A tryptophan stands out on the helical surface of our target, a four helix bundle protein from Bacteroidota. With a nearby valine and phenylalanine, it forms a hydrophobic patch bordered by polar and charged side chains. The binder is a nanobody, and all structures and binding outcomes here come from computer prediction, not from laboratory measurement.

Target sequence: MAFSNFKKWAAYAKSFKLATDIFRLSISFPKEEKYSLTDQVRRSSRSVCANLAEAFWKRRYPKHFVSKLTDCAGENAETQVWLDFALQSGYITEESHNALTRQAEEVGRLLTWMMNNPQQFELRK

Starting nanobody: EVQLVESGGGLVQPGGSLTLSCAASGSIFIINFMAWYRQAPGKKRELVAGIFISGRTYYMDSVKGRFTISRDNAKNSVYLQMNSLRAEDTAVYYCTAYEYDFETGTLSHYWGQGTLVTVSS

The predicted pose of the binder on its target:
């Protein structure tokens, strides 16, 4: 039970790496964005991780589990939107944008698989 | 495939108001984010305001307090109320939408054709 740790989920590992990469990249963003784009992209990418941790505790209730994973997918999509804005504003290169977008899409595919296969995560009753 | 149709552009005097509308059609998944970009002659396209399906909003600094974005999720429509218009707001305004395909986990980005807003005395 306690040993079944959400930190071992592929979705968690990938979303955590994405959030960390975004944090590092965003250090160089203009100070004008501190309370706007920078704050928003850090928040959304980290929220994927936090919502996965919450989903772990909802595994006993498959509909609640899937609902929380939908929140994860929404935050992951929001992260991609903010990355597009960072590219358009000139804060990141096309190379960085492509790399981060590919990471976000992988997270999205993992989340979608989990939502479509909630039985794989059920606690036995 | 998602199609976006803008309306509401036109000529208005400084200090005036306009409401832009955009309706999305052809969506088979969730429209996660709808937004308005603008492009003035000789300038790059810039994000003006956006709204997520959750209701979270974004505004560029120069429009905060003057522009209000809203959406009708049932109609897949987004609206931009533009008040206290200035000459610097003159641009072609483009509706945009992100559709999330939860079957594949991919996000697709669509653009409208644009509607002209001219702020001139």
């Amino acid at each position: 039970m306690a040993f079944s740790n959400f930190k071992k989920w592929a979705a968690y590992a990938k979303s955590f790496k994405l959030a960390t990469d975004i944090f590092r990249l965003s250090i160089s963003f203009p100070k004008e964005e501190k309370y706007s784009l920078t704050d928003q992209v850090r928040r959304s990418s980290r929220s994927v991780c936090a919502n996965l941790a919450e989903a772990f505790w909802k595994r006993r209730y498959p509909k609640h589990f899937v609902s929380k994973l939908t929140d994860c997918a929404g935050e992951n999509a929001e992260t991609q939107v903010w990355l597009d804005f960072a590219l358009q504003s000139g804060y990141i290169t096309e190379e960085s944008h492509n790399a981060l977008t590919r990471q976000a899409e992988e997270v999205g595919r993992l989340l979608t698989w989990m939502m479509n296969n909630p039985q794989q995560f059920e606690l036995r009753k | 495939e998602v199609q976006l149709v803008e309306s509401g552009g036109g000529l208005v005097q400084p200090g005036g108001s306009l409401t832009l509308s955009c309706a999305a059609s052809g969506s088979i998944f969730i429209i996660n984010f709808m937004a308005w970009y603008r492009q003035a002659p000789g300038k790059k396209r810039e994000l003006v305001a956006g709204i997520f399906i959750s209701g979270r909003t974004y505004y560029m600094d120069s429009v905060k307090g003057r522009f209000t974005i809203s959406r009708d999720n049932a109609k897949n429509s987004v609206y931009l109320q533009m008040n206290s218009l200035r000459a610097e707001d003159t641009a072609v305004y483009y509706c945009t939408a992100y559709e999330y395909d939860f079957e594949t986990g991919t996000l697709s980005h669509y653009w409208g054709q644009g509607t002209l807003v001219t702020v001139s005395s």

Numbering runs sequentially along each chain and follows no antibody scheme. At the start, binder Phe33, Leu47, Phe52, Tyr58 and Tyr98 cover the patch, which consists of target Val81, Trp82 and Phe85. Each mutant is compared with the baseline, the best design so far.

## Mutant 1

Is Phe33Leu with Leu107Thr worth synthesizing for tighter binding? No, it is predicted to bind worse.

In the baseline, Phe33 in CDR1 rests on target Val81 and Phe85, and Leu107 in CDR3 lies against target Ala77 and Gln80. Both replacements offer less nonpolar surface, which may explain the loss, but the mutant cannot be placed reliably on the target.

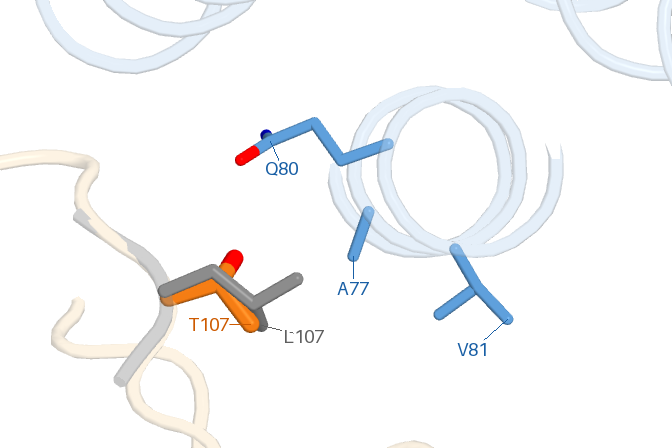
Leu107Thr is shown beside target Ala77, Gln80 and Val81, with the old side chain gray, the new one orange and target residues blue. The close-ups each come from a single predicted structure, whose polar contacts are dashed; the text counts only contacts that most of the models share.

## Mutant 2

Consider Phe52Val with Tyr98Arg. Does the pair raise, lower or preserve binding? It lowers predicted binding.

Phe52 in CDR2 covers target Glu78, Val81 and Trp82, while Tyr98 in CDR3 touches target Val81 and hydrogen-bonds to Asp84. Arginine could in principle pair with that aspartate, but no dependable complex emerges. Removing both rings probably leaves the patch poorly covered.

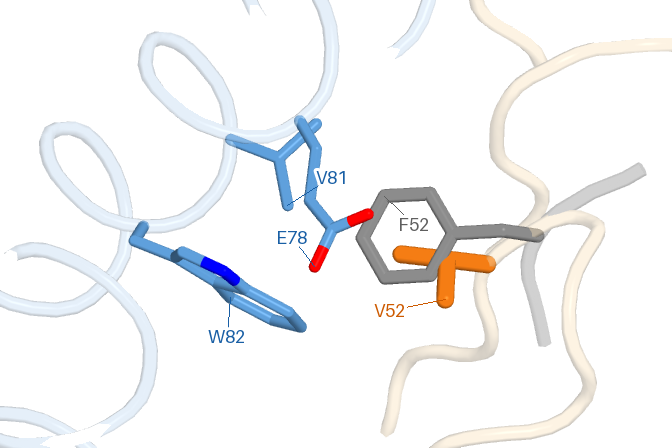
Phe52Val is shown with target Glu78, Val81 and Trp82.

## Mutant 3

Does Arg56Asn with Leu107His make a poorer binder than the baseline? Yes, the prediction is poorer.

Arg56 in CDR2 forms a salt bridge with target Glu78 and a hydrogen bond with Gln40, although it sits close to the target's like-charged Arg43. Neutral asparagine cannot keep the bridge, and histidine makes position 107 more polar. Either could hurt, though the mutant's pose is uncertain.

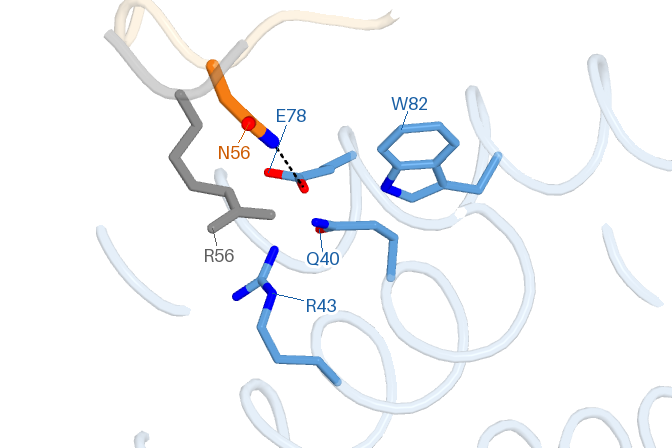
Arg56Asn is shown with target Gln40, Arg43, Glu78 and Trp82.

## Mutant 4

Is Arg56Asn with Tyr98Asn worth making for a tighter grip? No, it is expected to bind worse.

Short amides replace the side chains that reach target Glu78 and Asp84, and the ring against target Val81 disappears. Lost reach is a plausible cause, but the model is too unsure to show new contacts. The starting nanobody remains the baseline.

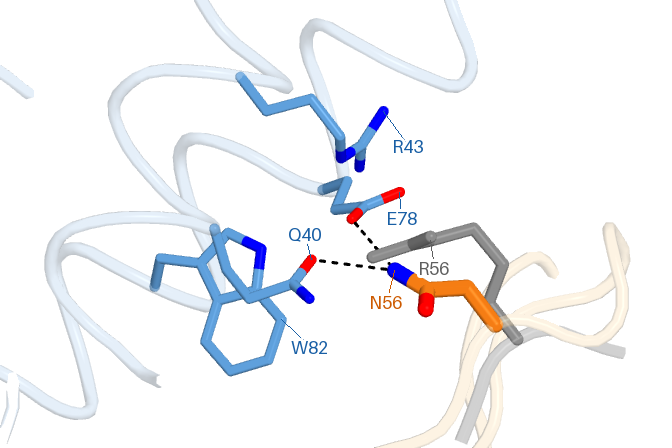
Arg56Asn appears among target Gln40, Arg43, Glu78 and Trp82.

## Mutant 5

Consider Asn32Gln with Ser108Thr. Does binding rise, fall or hold? Predicted binding rises greatly, and this mutant becomes the baseline.

Asn32 in CDR1 only grazes target Gly74, Ala77 and Glu78. Glutamine, one methylene longer, hydrogen-bonds to the Gly74 backbone and settles against Ala77, which binder Leu107 no longer touches. Binder Thr104 also gains a backbone hydrogen bond with target Arg109. Position 108 has no stable target contact before or after, so glutamine's reach is an appealing explanation, but neither mutation is tested alone.

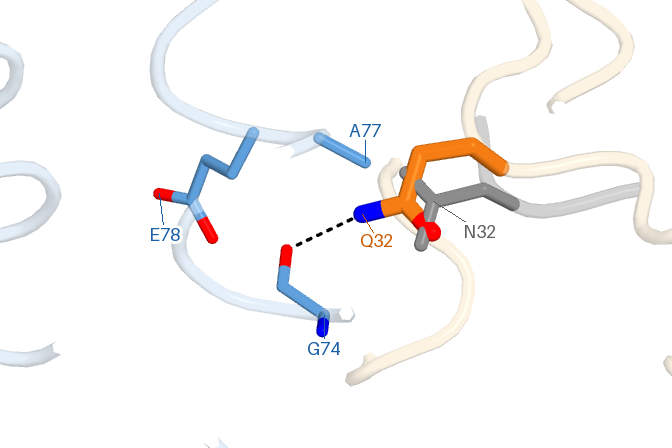
Asn32Gln is shown with target Gly74, Ala77 and Glu78.

## Mutant 6

Is the Gln32His, Phe33Asp mutant a poorer binder than the baseline? Yes, it is predicted to be far poorer.

Histidine replaces the glutamine that reaches target Gly74 and Ala77, and aspartate puts a charge where phenylalanine meets target Val81 and Phe85. Burying a carboxylate against nonpolar groups is generally costly, although no trustworthy pose confirms that here.

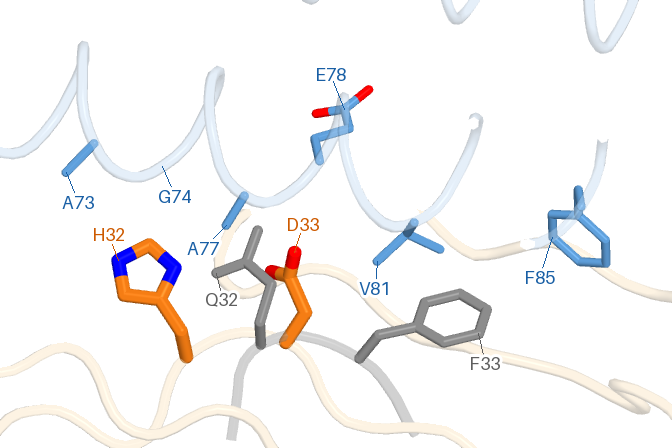
Gln32His and Phe33Asp are shown with target Ala73, Gly74, Ala77, Glu78, Val81 and Phe85.

## Mutant 7

Is Phe33Val with His109Lys worth synthesizing for tighter binding? Yes, likely so: predicted binding improves, and both mutations carry forward.

Val33 keeps the contact with target Val81 but gives up Phe85, which binder Phe52 now reaches. In CDR3, Lys109 forms a salt bridge with target Asp84, where histidine has no lasting contact. Binder Arg56 gains a hydrogen bond to target Gln40, while others vanish, including the one from binder Gln32 to target Gly74. The benefit may come from repacking, the new charge pair or both.

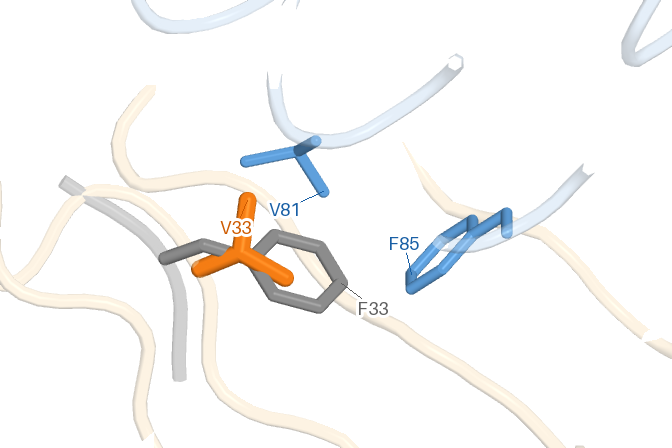
Phe33Val is shown with target Val81 and Phe85.

## Mutant 8

Consider Arg56Lys with Thr106Val. Does the pair raise, lower or preserve binding? It roughly preserves predicted binding, so the baseline stays.

Lysine keeps arginine's hydrogen bond to target Gln40, its salt bridge with Glu78 and its closeness to Arg43, though not its contact with Trp82. In CDR3, valine touches target Glu105 as the similarly shaped threonine does. Both swaps appear conservative here.

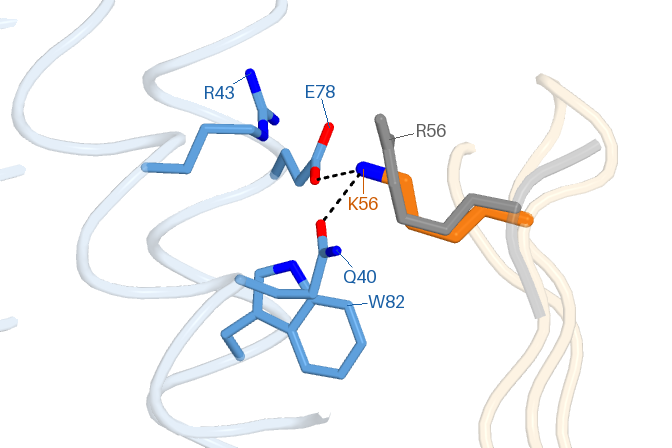
Arg56Lys is shown with target Gln40, Arg43, Glu78 and Trp82.

## Mutant 9

Does Gly105Arg with Lys109Asn give a weaker binder than the baseline? Yes, a much weaker one in the model.

Gly105 in CDR3 hydrogen-bonds through its backbone to target Gln80, whereas arginine leans on target Thr112 instead. Asn109 loses the salt bridge to target Asp84, and binder Tyr58 and Tyr98 slip off target Phe85. The loop may need glycine's flexibility, but the lost charge could also matter.

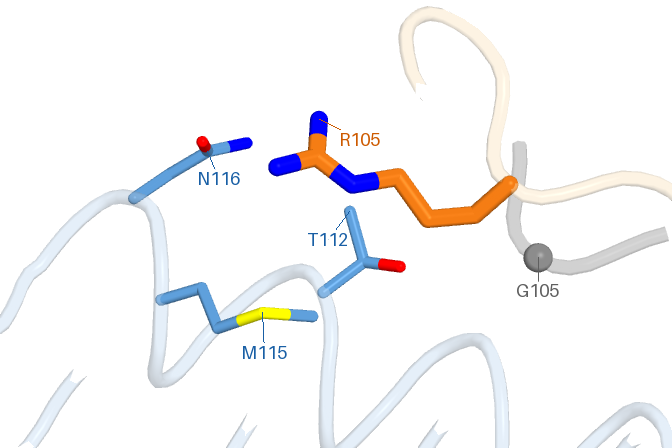
Gly105Arg is shown with target Thr112, Met115 and Asn116, with the old binder laid onto the new pose.

## Mutant 10

Is Gln32Asn with Val33Phe worth making for tighter binding? No, it is predicted to bind far worse.

Both CDR1 positions return to their starting residues. Asn32 merely brushes target Ala77, and Phe33 reclaims target Phe85 while binder Phe52 loses it. Since binder Thr108 and Lys109 remain, the CDR1 pair evidently matters in its own right, although its two members cannot be separated.

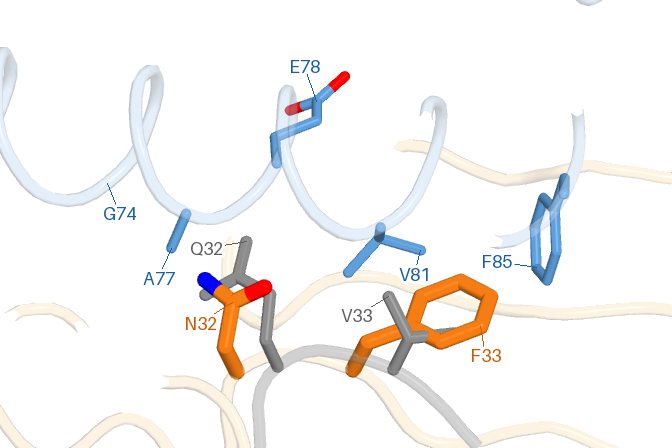
Gln32Asn and Val33Phe are shown with target Gly74, Ala77, Glu78, Val81 and Phe85.

## Mutant 11

Consider Tyr58Lys with Tyr100Ser. Does binding rise, fall or hold? Computed binding falls.

Tyr58 in CDR2 hydrogen-bonds to target Glu33 and lies against target Leu37, Trp82 and Phe85. Lysine makes a salt bridge with Glu33 and still meets both rings, but loses Leu37. In CDR3, Ser100 hardly reaches target Ala77, on which tyrosine rests. Binder Arg56 also loses its bridge to target Glu78. The new charge pair apparently cannot repay these losses.

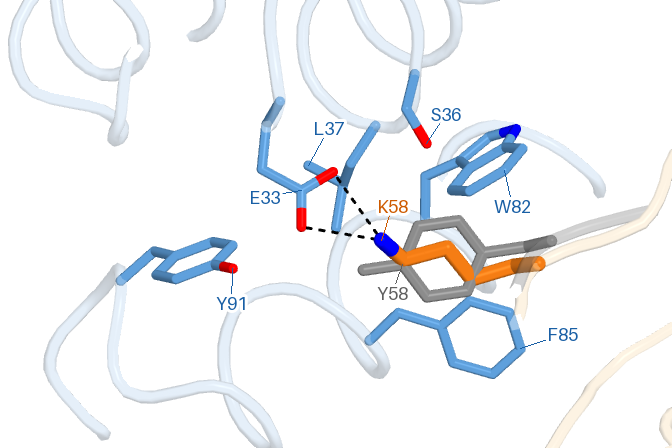
Tyr58Lys is shown with target Glu33, Ser36, Leu37, Trp82, Phe85 and Tyr91.

## Mutant 12

Is the Phe52Pro, Leu107Tyr mutant a poorer binder than the baseline? Yes, far poorer by prediction.

Proline retains target Glu78 and Trp82 but loses Val81 and Phe85. Tyr107 keeps target Gln80 and adds a hydrogen bond to the Ala77 backbone, yet gives up leucine's contact with Val81. Thinner coverage of the hydrophobic patch is a likely cause, and proline may also strain CDR2.

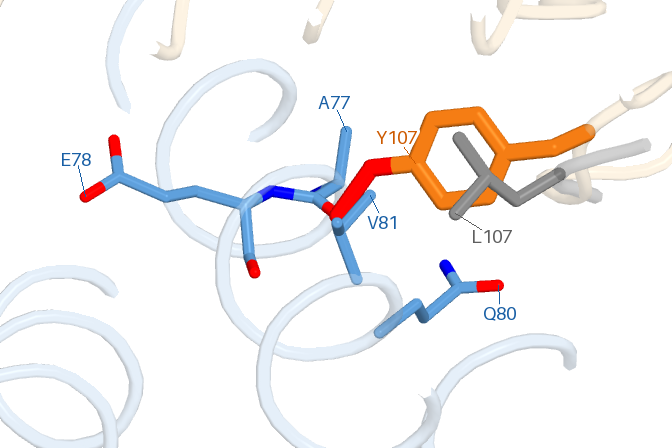
Leu107Tyr is shown with target Ala77, Glu78, Gln80 and Val81.

## Mutant 13

Is Arg56Tyr with Tyr100Leu worth synthesizing for a tighter grip? Yes, probably: it is predicted to bind better and becomes the baseline.

Tyr56 still lies against target Gln40 and Trp82. It gives up the hydrogen bond to Gln40 and the salt bridge with Glu78, but removes a positive charge near target Arg43. Leu100 keeps target Ala77 and adds Ala73, while framework Arg45 and Leu47 gain contacts with target Gln88. Reduced repulsion and a closer fit over the alanines may both contribute.

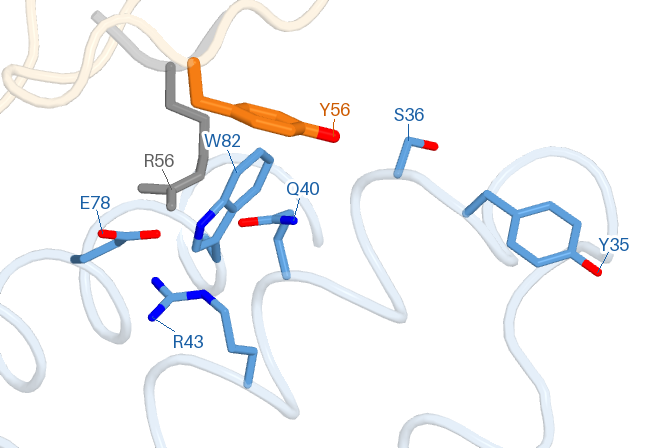
Arg56Tyr is shown with target Tyr35, Ser36, Gln40, Arg43, Glu78 and Trp82.

## Mutant 14

Consider Leu100Tyr with Lys109Tyr. Does the pair raise, lower or preserve binding? It lowers modelled binding.

Tyr100 touches target Ala73 and Ala77 just as leucine does. Tyr109 hydrogen-bonds to target Asp84, which lysine only skims in this baseline. These local contacts do not explain the decline. It may reflect losses elsewhere, as binder Arg45 and Leu47 release target Gln88 and binder Leu107 leaves target Ala77.

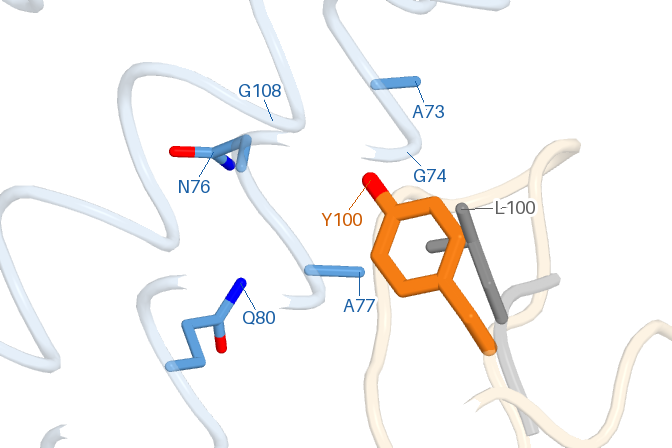
Leu100Tyr is shown with target Ala73, Gly74, Asn76, Ala77, Gln80 and Gly108.

## Mutant 15

Does Phe52Leu with Tyr56Trp make a weaker binder than the baseline? Yes, it is expected to be much weaker.

Leu52 holds target Glu78 and Trp82 but, like proline, loses Val81 and Phe85. Trp56 keeps target Gln40 and Trp82 and adds Ser36. The recurring loss suggests that position 52 needs its ring to span the patch, though tryptophan's bulk may share the blame.

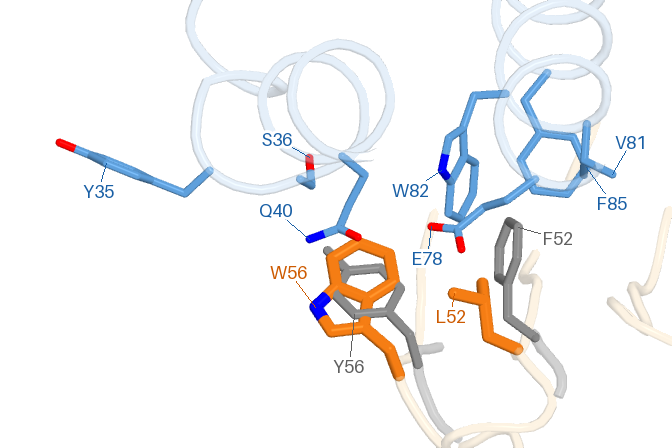
Tyr56Trp and Phe52Leu are shown with target Tyr35, Ser36, Gln40, Glu78, Val81, Trp82 and Phe85.

## Mutant 16

Is Gly50Glu with Phe102Trp worth making for tighter binding? No, predicted binding is far worse.

Gly50 in CDR2 sits just within reach of target Phe85, and Phe102 in CDR3 rests on target Thr70 and Ala73. Glutamate may force bulk and charge against the patch, and tryptophan may crowd its site. Without a reliable pose, both ideas remain conjecture.

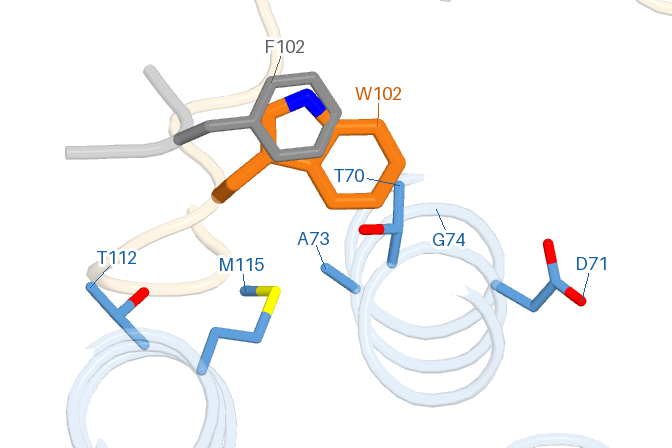
Phe102Trp is shown with target Thr70, Asp71, Ala73, Gly74, Thr112 and Met115, with the mutant laid onto the earlier design's pose.

## What this target wants

The best design is mutant 13, predicted to bind far better than the start and modelled with a confident interface. It carries Asn32Gln, Phe33Val, Arg56Tyr, Tyr100Leu, Ser108Thr and His109Lys.

Final nanobody: EVQLVESGGGLVQPGGSLTLSCAASGSIFIIQVMAWYRQAPGKKRELVAGIFISGYTYYMDSVKGRFTISRDNAKNSVYLQMNSLRAEDTAVYYCTAYELDFETGTLTKYWGQGTLVTVSS

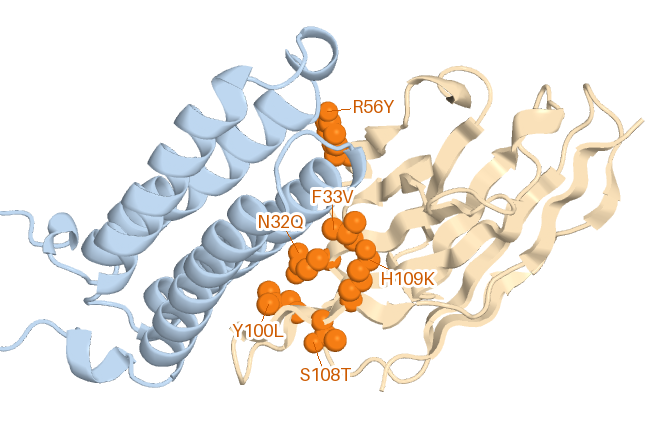
The whole final complex is shown with the target pale blue, the binder pale orange and side chains that differ from the start as orange spheres.

The predictions favor aromatic cover over target Val81, Trp82 and Phe85. Binder Phe52 spans this patch, flanked by Tyr58 and Tyr98, which also hydrogen-bond to target Glu33 and Asp84, respectively. In CDR1, they favor glutamine at 32, reaching target Ala77, together with a compact valine at 33.

Around that core, the favored design places neutral Tyr56 against target Gln40 and Trp82, and nonpolar Leu100, Phe102 and Leu107 along the target helix from Thr70 to Gln80. Binder Gly105 offers a backbone hydrogen bond to target Thr112, and framework Tyr37, Arg45 and Leu47 meet target Gln88.

The predictions argue against giving up the rings at binder positions 52, 58 and 98, placing acids at 33 or 50, enlarging Gly105 or making 107 more polar. A new hydrogen bond or salt bridge does not guarantee a gain when packing is lost. Because every mutant changes two residues, these preferences are inferences from pairs.